Researcher: The target is a DUF1569 domain-containing protein from Nonlabens.

Target sequence: MKSIKDQLKSIATELDKGNLVVASVSKKGTYWHLDHSLRVIEGVLETLITSKPEDFSPRINFWKKIILLTGYIPRGKGKAPKQVVPLPEISKDDLLKRLESIQVLLSKSENTHKKAHFNHPLFKDLNKKQTLRFLRIHTHHHLKIIADINKRAN

Starting binder: GFKLLGAKFVGIEAAAYFKDDEGNEFLLANFYEDGKYIMKAKIKSKNKTFSFTATSEEELKEAFEKYGLSKESQEFLLQMYREAKEFYKYYLEN

Predicted starting complex, target first:
């Protein structure tokens, strides 16, 4: 699994390929997966940077340990409701601007306290190390979907 | 407590190996299939090995009684089942 910095380089490369959609792999195109990944990275890094280390309140969660150890997220089975709303228009220029913003946030996040944290909906408070690993796992998951889209599109 | 010694995914099945402070070994597989959240367990306690599959909390509790699991083992397994269920709901349905 690539570092977050190498994942950001991969995202930039995938932007140059244009928006590809292969419904058998994903109902959403490559630009949706890239936009989603960048929004999660940005929002989580902003949260990590602004968190107060003294507020860190972790909970015991055995499933969290499994996910953080394996770095694996199973894909959805395609049982979700049909998409009735057209895909939103996603600008390459907007995604490139977000990539630039994220470089600054990533640098700032590296200088935070070890108990800087992000409150995950399932796992609750993740410390700095766990949060950055979660971002790598989440981004890796979507980059794998994009790789499968690229493979089927050829 | 309970220490995670290994884990992997095989398809949609998450396999995990835990050991408690008394040396009990727990090989657990958790997954979602046909609308059900499933735990398969193989447990080694002292000189006894037993296995079960549970597709609900009710079936899991029935296994607790059938095999006479300790209170600590019951709490661990129930927590693992619930956490796995929440994970699959969150990532497979969203």
């Amino acid at each position: 699994m690539k570092s977050i910095k190498d994942q950001l380089k991969s995202i930039a490369t995938e932007l140059d390929k244009g928006n590809l959609v292969v419904a058998s792999v994903s109902k959403k195109g490559t630009y949706w997966h890239l936009d989603h990944s960048l929004r999660v990275i940005e929002g989580v890094l902003e949260t990590l940077i602004t968190s107060k280390p003294e507020d860190f309140s972790p909970r015991i969660n055995f499933w969290k340990k499994i996910i953080l150890l394996t770095g694996y997220i199973p894909r959805g089975k395609g049982k979700a409701p049909k998409q009735v709303v057209p895909l939103p228009e996603i600008s390459k220029d907007d995604l490139l601007k977000r990539l630039e913003s994220i470089q600054v946030l990533l640098s700032k996040s590296e200088n935070t306290h070890k108990k800087a944290h992000f409150n995950h909906p399932l796992f609750k408070d993740l410390n700095k190390k766990q949060t950055l690993r979660f971002l790598r796992i989440h981004t890796h998951h979507h980059l794998k979907i994009i790789a499968d889209i690229n493979k089927r599109a050829n | 407590g309970f220490k995670l010694l290994g884990a992997k995914f095989v398809g949609i099945e998450a396999a995990a190996y835990f050991k408690d402070d008394e040396g009990n070994e727990f090989l657990l597989a958790n997954f979602y299939e046909d609308g059900k959240y499933i735990m398969k367990a193989k447990i080694k306690s002292k000189n006894k090995t037993f296995s079960f599959t549970a597709t609900s909390e009710e079936e899991l509790k029935e296994a607790f009684e059938k095999y006479g699991l300790s209170k600590e083992s019951q709490e661990f397994l129930l927590q693992m089942y619930r956490e796995a269920k929440e994970f699959y709901k969150y990532y497979l349905e969203n």

Modeller: Every structure and binding outcome here is a prediction from a modelled interface, not a measurement.

Researcher: The first variant is A84I/Y90T, in the binder's second helix. A84 rests on target W63, and Y90 on target P121 and L122. Which way does it push binding?

Modeller: Sharply downward, in the prediction. No reliable pose emerges, so the starting design remains the template. Isoleucine may crowd W63, or threonine may be too short to replace the tyrosine ring.

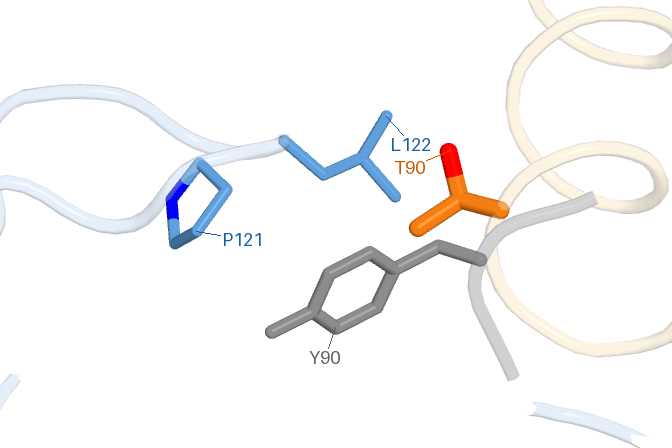
Y90T beside target P121 and L122, with the old side chain gray, the new one orange and target residues blue. Each close-up shows one of several predicted models, with close polar atoms joined by dashes; only those that persist from model to model count as bonds in the text.

Researcher: In the third strand, N30 touches target W63, while M80 in the second helix touches target F62, W63 and I66. How does N30F/M80V change binding?

Modeller: It boosts predicted binding and becomes the template. F30 lies against W63, and V80 keeps F62 and makes a backbone hydrogen bond to W63. A phenyl ring plausibly suits tryptophan better than a polar amide does, though either mutation could be responsible.

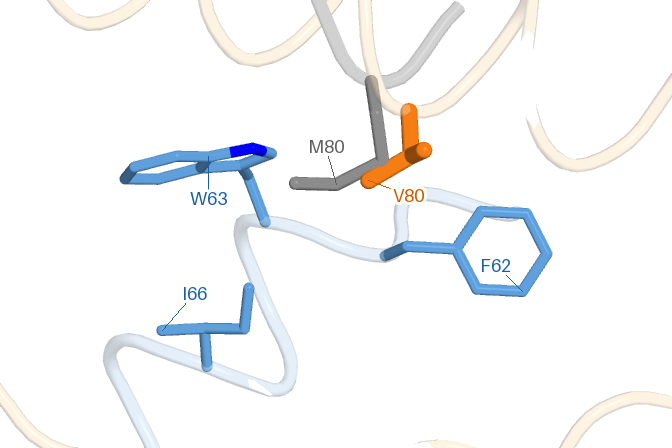
M80V with target F62, W63 and I66.

Researcher: In the second strand, A16 touches target I66, and F18 touches target F62 and I66. Is A16S/F18L a better binder than the template?

Modeller: No, it is predicted to be much poorer. S16 only grazes I66, and L18 holds just F62. Binder F2 and Q79 also lose F62, and Q79 loses its hydrogen bond to the target I60 backbone. A polar hydroxyl and a smaller side chain probably cover this greasy patch less well.

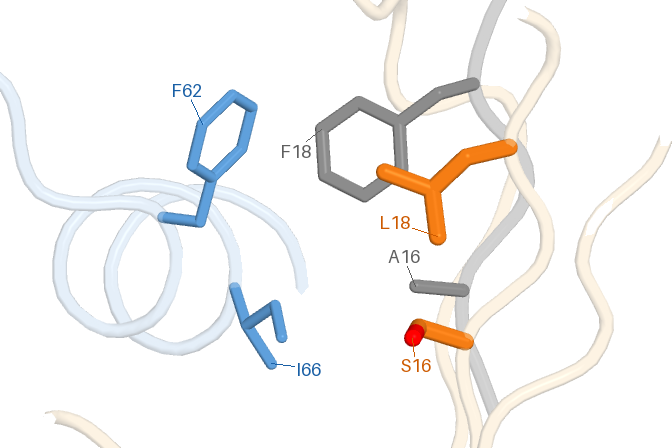
F18L and A16S with target F62 and I66.

Researcher: Back in the second helix, F76 leans on target F62, and A84 on target W63. Is binding impaired by F76L/A84G?

Modeller: Yes, the model has it impaired. L76 makes no lasting contact, G84 hardly reaches W63, and binder A16 and F18 lose target I66. Both mutations remove nonpolar surface, and glycine may also loosen the helix.

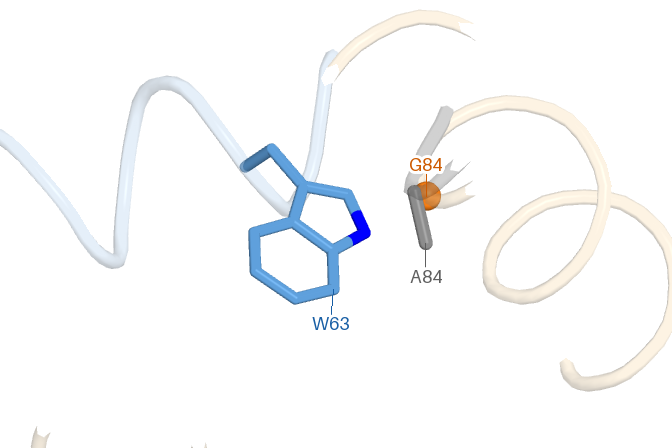
A84G beside target W63.

Researcher: F9, in the first strand, touches target W63, I66, I67, T70 and Y72. E83, in the second helix, lies against target N61, F62 and W63 and hydrogen-bonds to the backbone of the latter two. Where does F9W/E83K send binding?

Modeller: Predicted binding falls steeply. W9 trades I67 for target P74 and hydrogen-bonds to T70, but K83 merely brushes the target. Glutamate can accept hydrogen bonds from backbone NH groups at the start of a helix, and lysine cannot. That is a likely cause, although W9 may contribute.

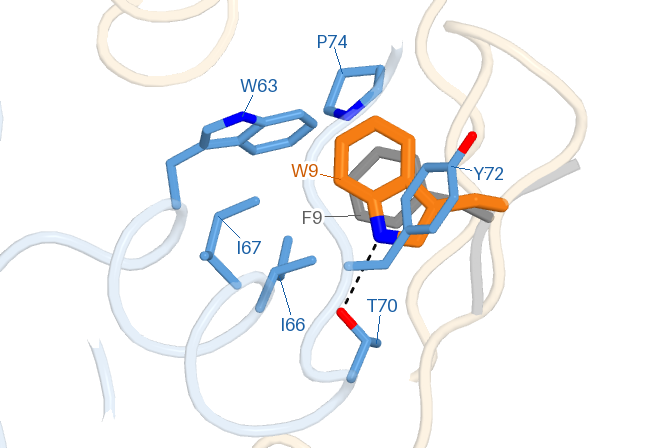
F9W with target W63, I66, I67, T70, Y72 and P74.

Researcher: A14, in the second strand, touches target W63. Y37, in the fourth, has no regular target contact. What does A14I/Y37F do?

Modeller: It raises predicted binding, so both mutations join the template. I14 reaches W63, I66, T70 and Y72 on the target, while F37 stays out of contact. Binder F87 gains target F123, and binder F9 gives up I66 and I67. Isoleucine probably fills space that alanine left empty, though an indirect effect of F37 is possible.

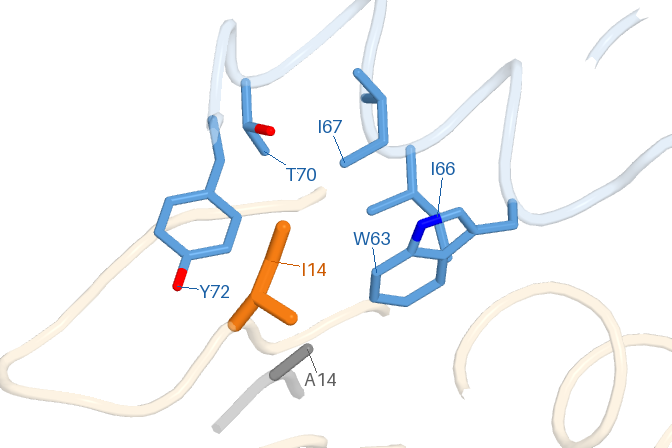
A14I with target W63, I66, I67, T70 and Y72.

Researcher: G6, in the first strand, skims target L69, and E83 still bonds to the backbone of target F62 and W63. Does G6M/E83D beat the template?

Modeller: No, it is a far poorer binder in the model. M6 finds no stable contact. D83 keeps target N61 and the bond to F62 but loses W63, and binder I14 loses target T70 and Y72. Aspartate retains the charge, so its shorter reach may be the trouble, with methionine's share unknown.

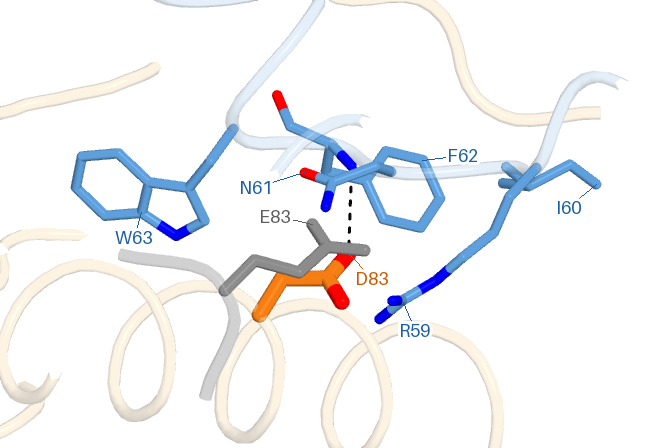
E83D with target R59, I60, N61, F62 and W63.

Researcher: A16 sits on target I66. Q79, in the second helix, touches target F62 and hydrogen-bonds to the target I60 backbone. Does A16M/Q79D impair binding?

Modeller: Yes, severely, as predicted, and no pose can be trusted. Methionine may not fit where alanine did, and aspartate cannot donate a hydrogen bond as glutamine can. Both explanations are guesses.

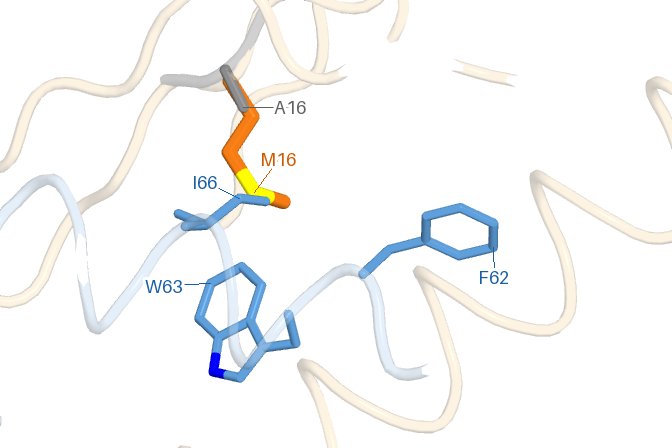
A16M with target F62, W63 and I66, the variant laid onto the earlier design's pose.

Researcher: F87, in the second helix, touches target W63, I67, P74, L122 and F123. In which direction does F87A move binding?

Modeller: Far downward, by the prediction. A87 retains only W63, and binder I14 loses target I66 and T70. This mutation comes alone, so the loss belongs to position 87. The ring appears to bridge a target helix and the neighbouring loops, a gap that a methyl group cannot span.

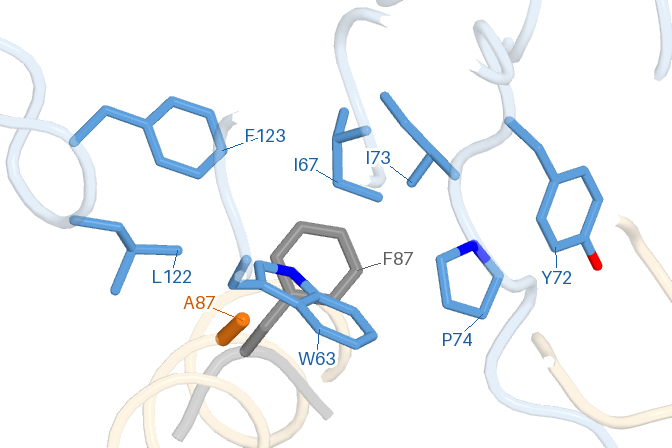
F87A with target W63, I67, Y72, I73, P74, L122 and F123.

Researcher: F18 covers target F62 and I66, and E83 has its bonds to the backbone of target F62 and W63. How does F18W/E83N affect binding?

Modeller: It erodes modelled binding. W18 keeps both neighbours and adds target K65. N83 touches target N61 and W63 but makes neither hydrogen bond, and binder Q79 loses its bond to target I60. The missing bonds may outweigh the wider contact of tryptophan.

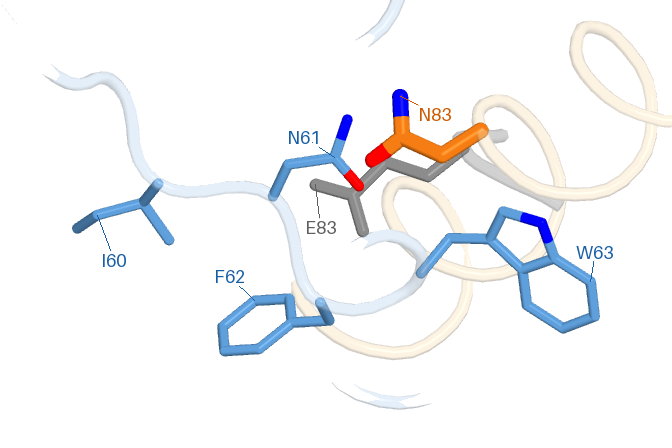
E83N with target I60, N61, F62 and W63.

Researcher: In the first strand, F2 rests on target F62, and G6 is just within reach of target L69. Is F2W/G6V the better binder?

Modeller: No, it is expected to be poorer. W2 still meets F62, and V6 has no consistent contact. The added bulk finds no new partner, but the contacts do not really explain the decline.

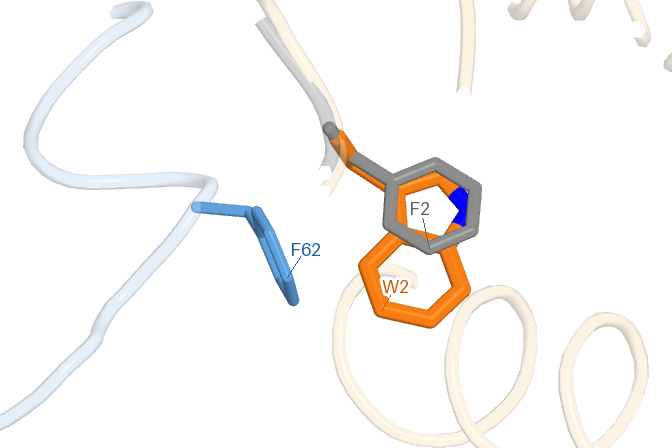
F2W beside target F62.

Researcher: A7, in the first strand, lightly touches target I66, L69 and T70, and F76 lies on target F62. Is binding impaired by A7V/F76L?

Modeller: Yes, the predicted loss is large, with no dependable pose. Valine might crowd the target helix. F76L also appears in an earlier weakened variant, which casts suspicion on it without isolating it.

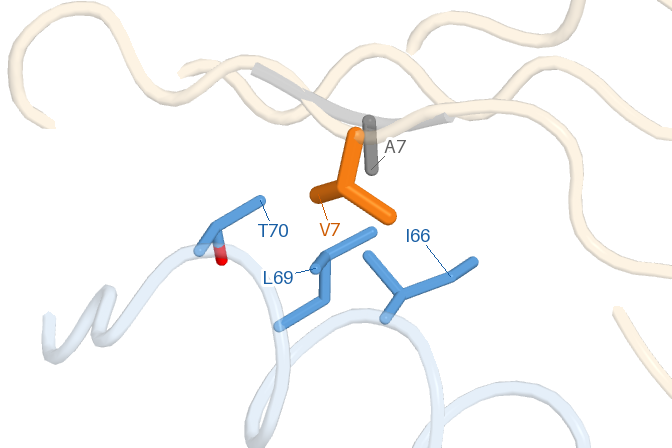
A7V with target I66, L69 and T70, the variant laid onto the earlier design's pose.

Researcher: In the current template, F9 touches only target Y72. Which way does F9Q push binding?

Modeller: Upward, in the prediction, and this becomes the template. Q9 still lies against Y72, while binder I14 loses target I66 and T70, so the contacts do not account for the gain. Perhaps, with I14 in place, position 9 is exposed enough to suit a flexible polar side chain.

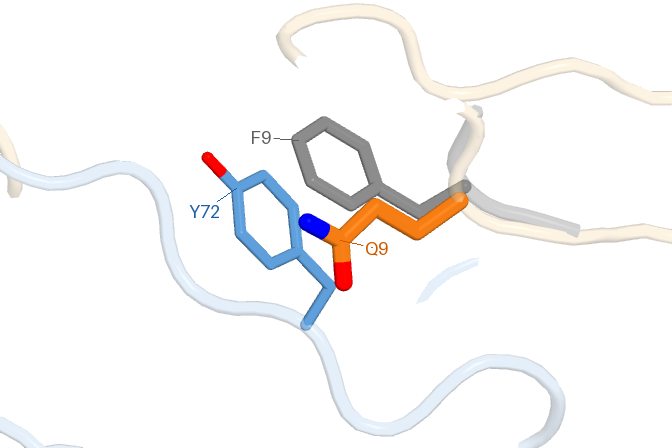
F9Q beside target Y72.

Researcher: Q9 now touches target Y72, and F30 touches target W63. What does Q9I/F30V do to binding?

Modeller: It lowers predicted binding. I9 adds target T70 and V30 still touches W63, but binder F87 loses target I73 and binder Y88 loses W63. Valine may support the cluster around the tryptophan less well than a ring, or position 9 may prefer a polar group.

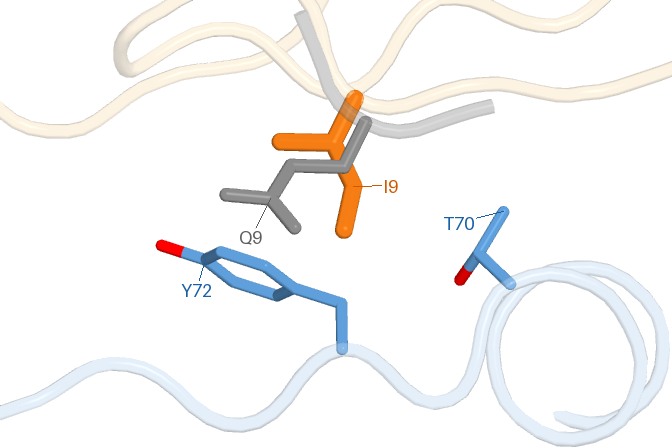
Q9I with target T70 and Y72.

Researcher: A16 and F18 both touch target I66, and F18 also meets target F62. Does A16Q/F18K outdo the template?

Modeller: No, its computed binding is much poorer. Neither new residue holds a target contact. Binder F2 loses F62, and binder Q79 loses its bond to target I60. Long polar or charged side chains seem ill suited to this hydrophobic face.

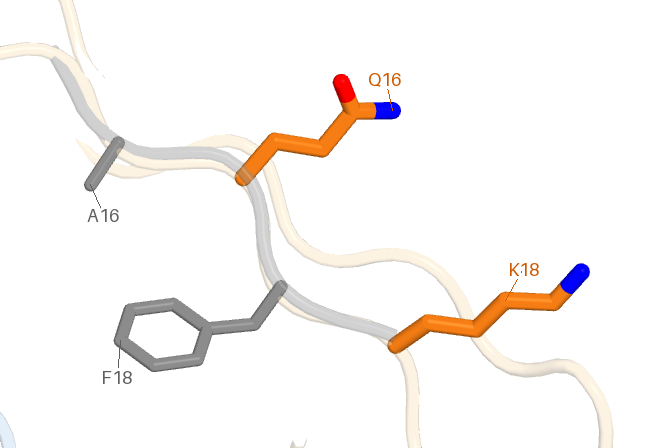
F18K and A16Q, with the old binder laid onto the new pose and no target residue close enough to draw.

Researcher: Q79 bonds to the target I60 backbone and touches target F62. F87 now contacts target W63, I67, I73, P74, L122 and F123. Does Q79W/F87M impair binding?

Modeller: Yes, heavily, according to the model. M87 keeps all those neighbours except I73. W79 touches F62 without the hydrogen bond, and binder F2 and V80 lose F62. The lost bond could matter, and flexible methionine may fill the site less snugly than a flat ring.

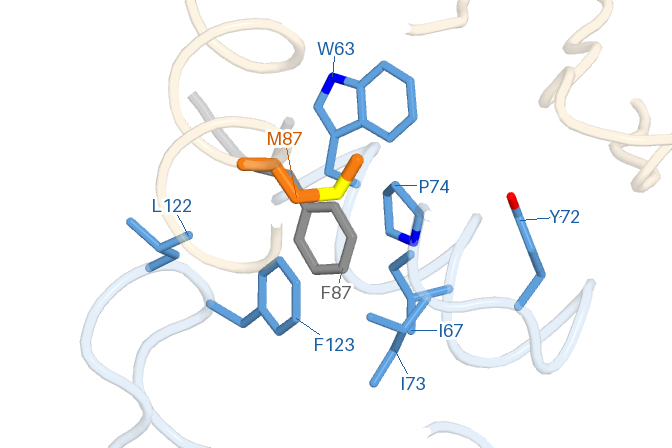
F87M with target W63, I67, Y72, I73, P74, L122 and F123.

Researcher: I14 touches target W63 and Y72, and Y88, in the second helix, touches target W63 and P74. Where does I14R/Y88F take binding?

Modeller: Steeply downward, as modelled. F88 keeps the same neighbours. R14 adds target I66 and T70, and hydrogen-bonds to T70 and the Y72 backbone. Burying a charge among nonpolar residues may cost more than those bonds return, though the missing tyrosine hydroxyl could also matter.

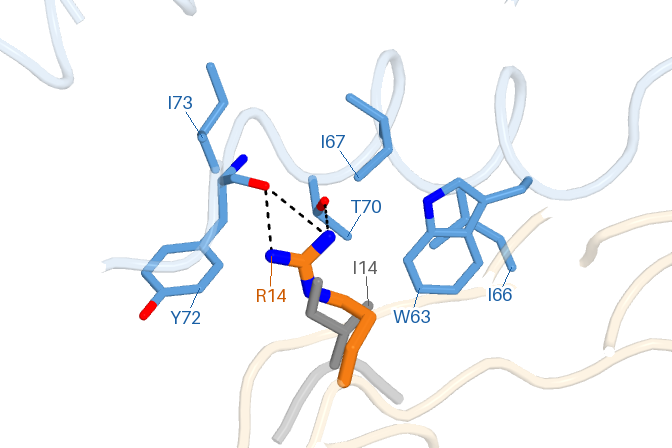
I14R with target W63, I66, I67, T70, Y72 and I73.

Researcher: Which design is best overall?

Modeller: The template carrying F9Q/A14I/N30F/Y37F/M80V. It has a confident modelled interface and is predicted to bind far better than the starting design.

Its sequence: GFKLLGAKQVGIEIAAYFKDDEGNEFLLAFFYEDGKFIMKAKIKSKNKTFSFTATSEEELKEAFEKYGLSKESQEFLLQVYREAKEFYKYYLEN

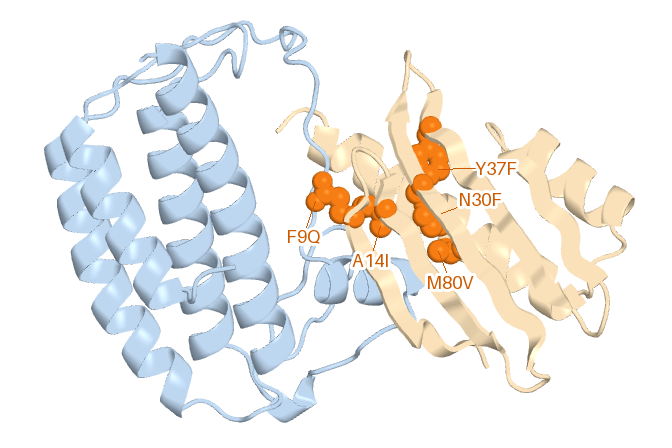
The whole final complex, with the target pale blue, the binder pale orange and side chains that differ from the start as orange spheres.

Researcher: What does this target want from a binder?

Modeller: The predictions favor nonpolar cover for target F62, W63 and I66. Binder F2, F18, F76 and V80 surround F62, while I14 and F30 meet W63. Small alanines appear to suit positions 16 and 84. The best-supported need is a large hydrophobic side chain at 87, where phenylalanine reaches from W63 to target P74, L122 and F123.

They also favor polar groups in particular places: glutamate at 83 and glutamine at 79 for the backbone of target I60, F62 and W63, and glutamine at 9 beside target Y72.

They argue against shrinking F87, replacing E83 or Q79, and putting polar or charged residues at 14, 16 or 18. Those warnings, apart from F87, rest on paired mutations and are less certain. Extra contacts alone do not ensure better predicted binding.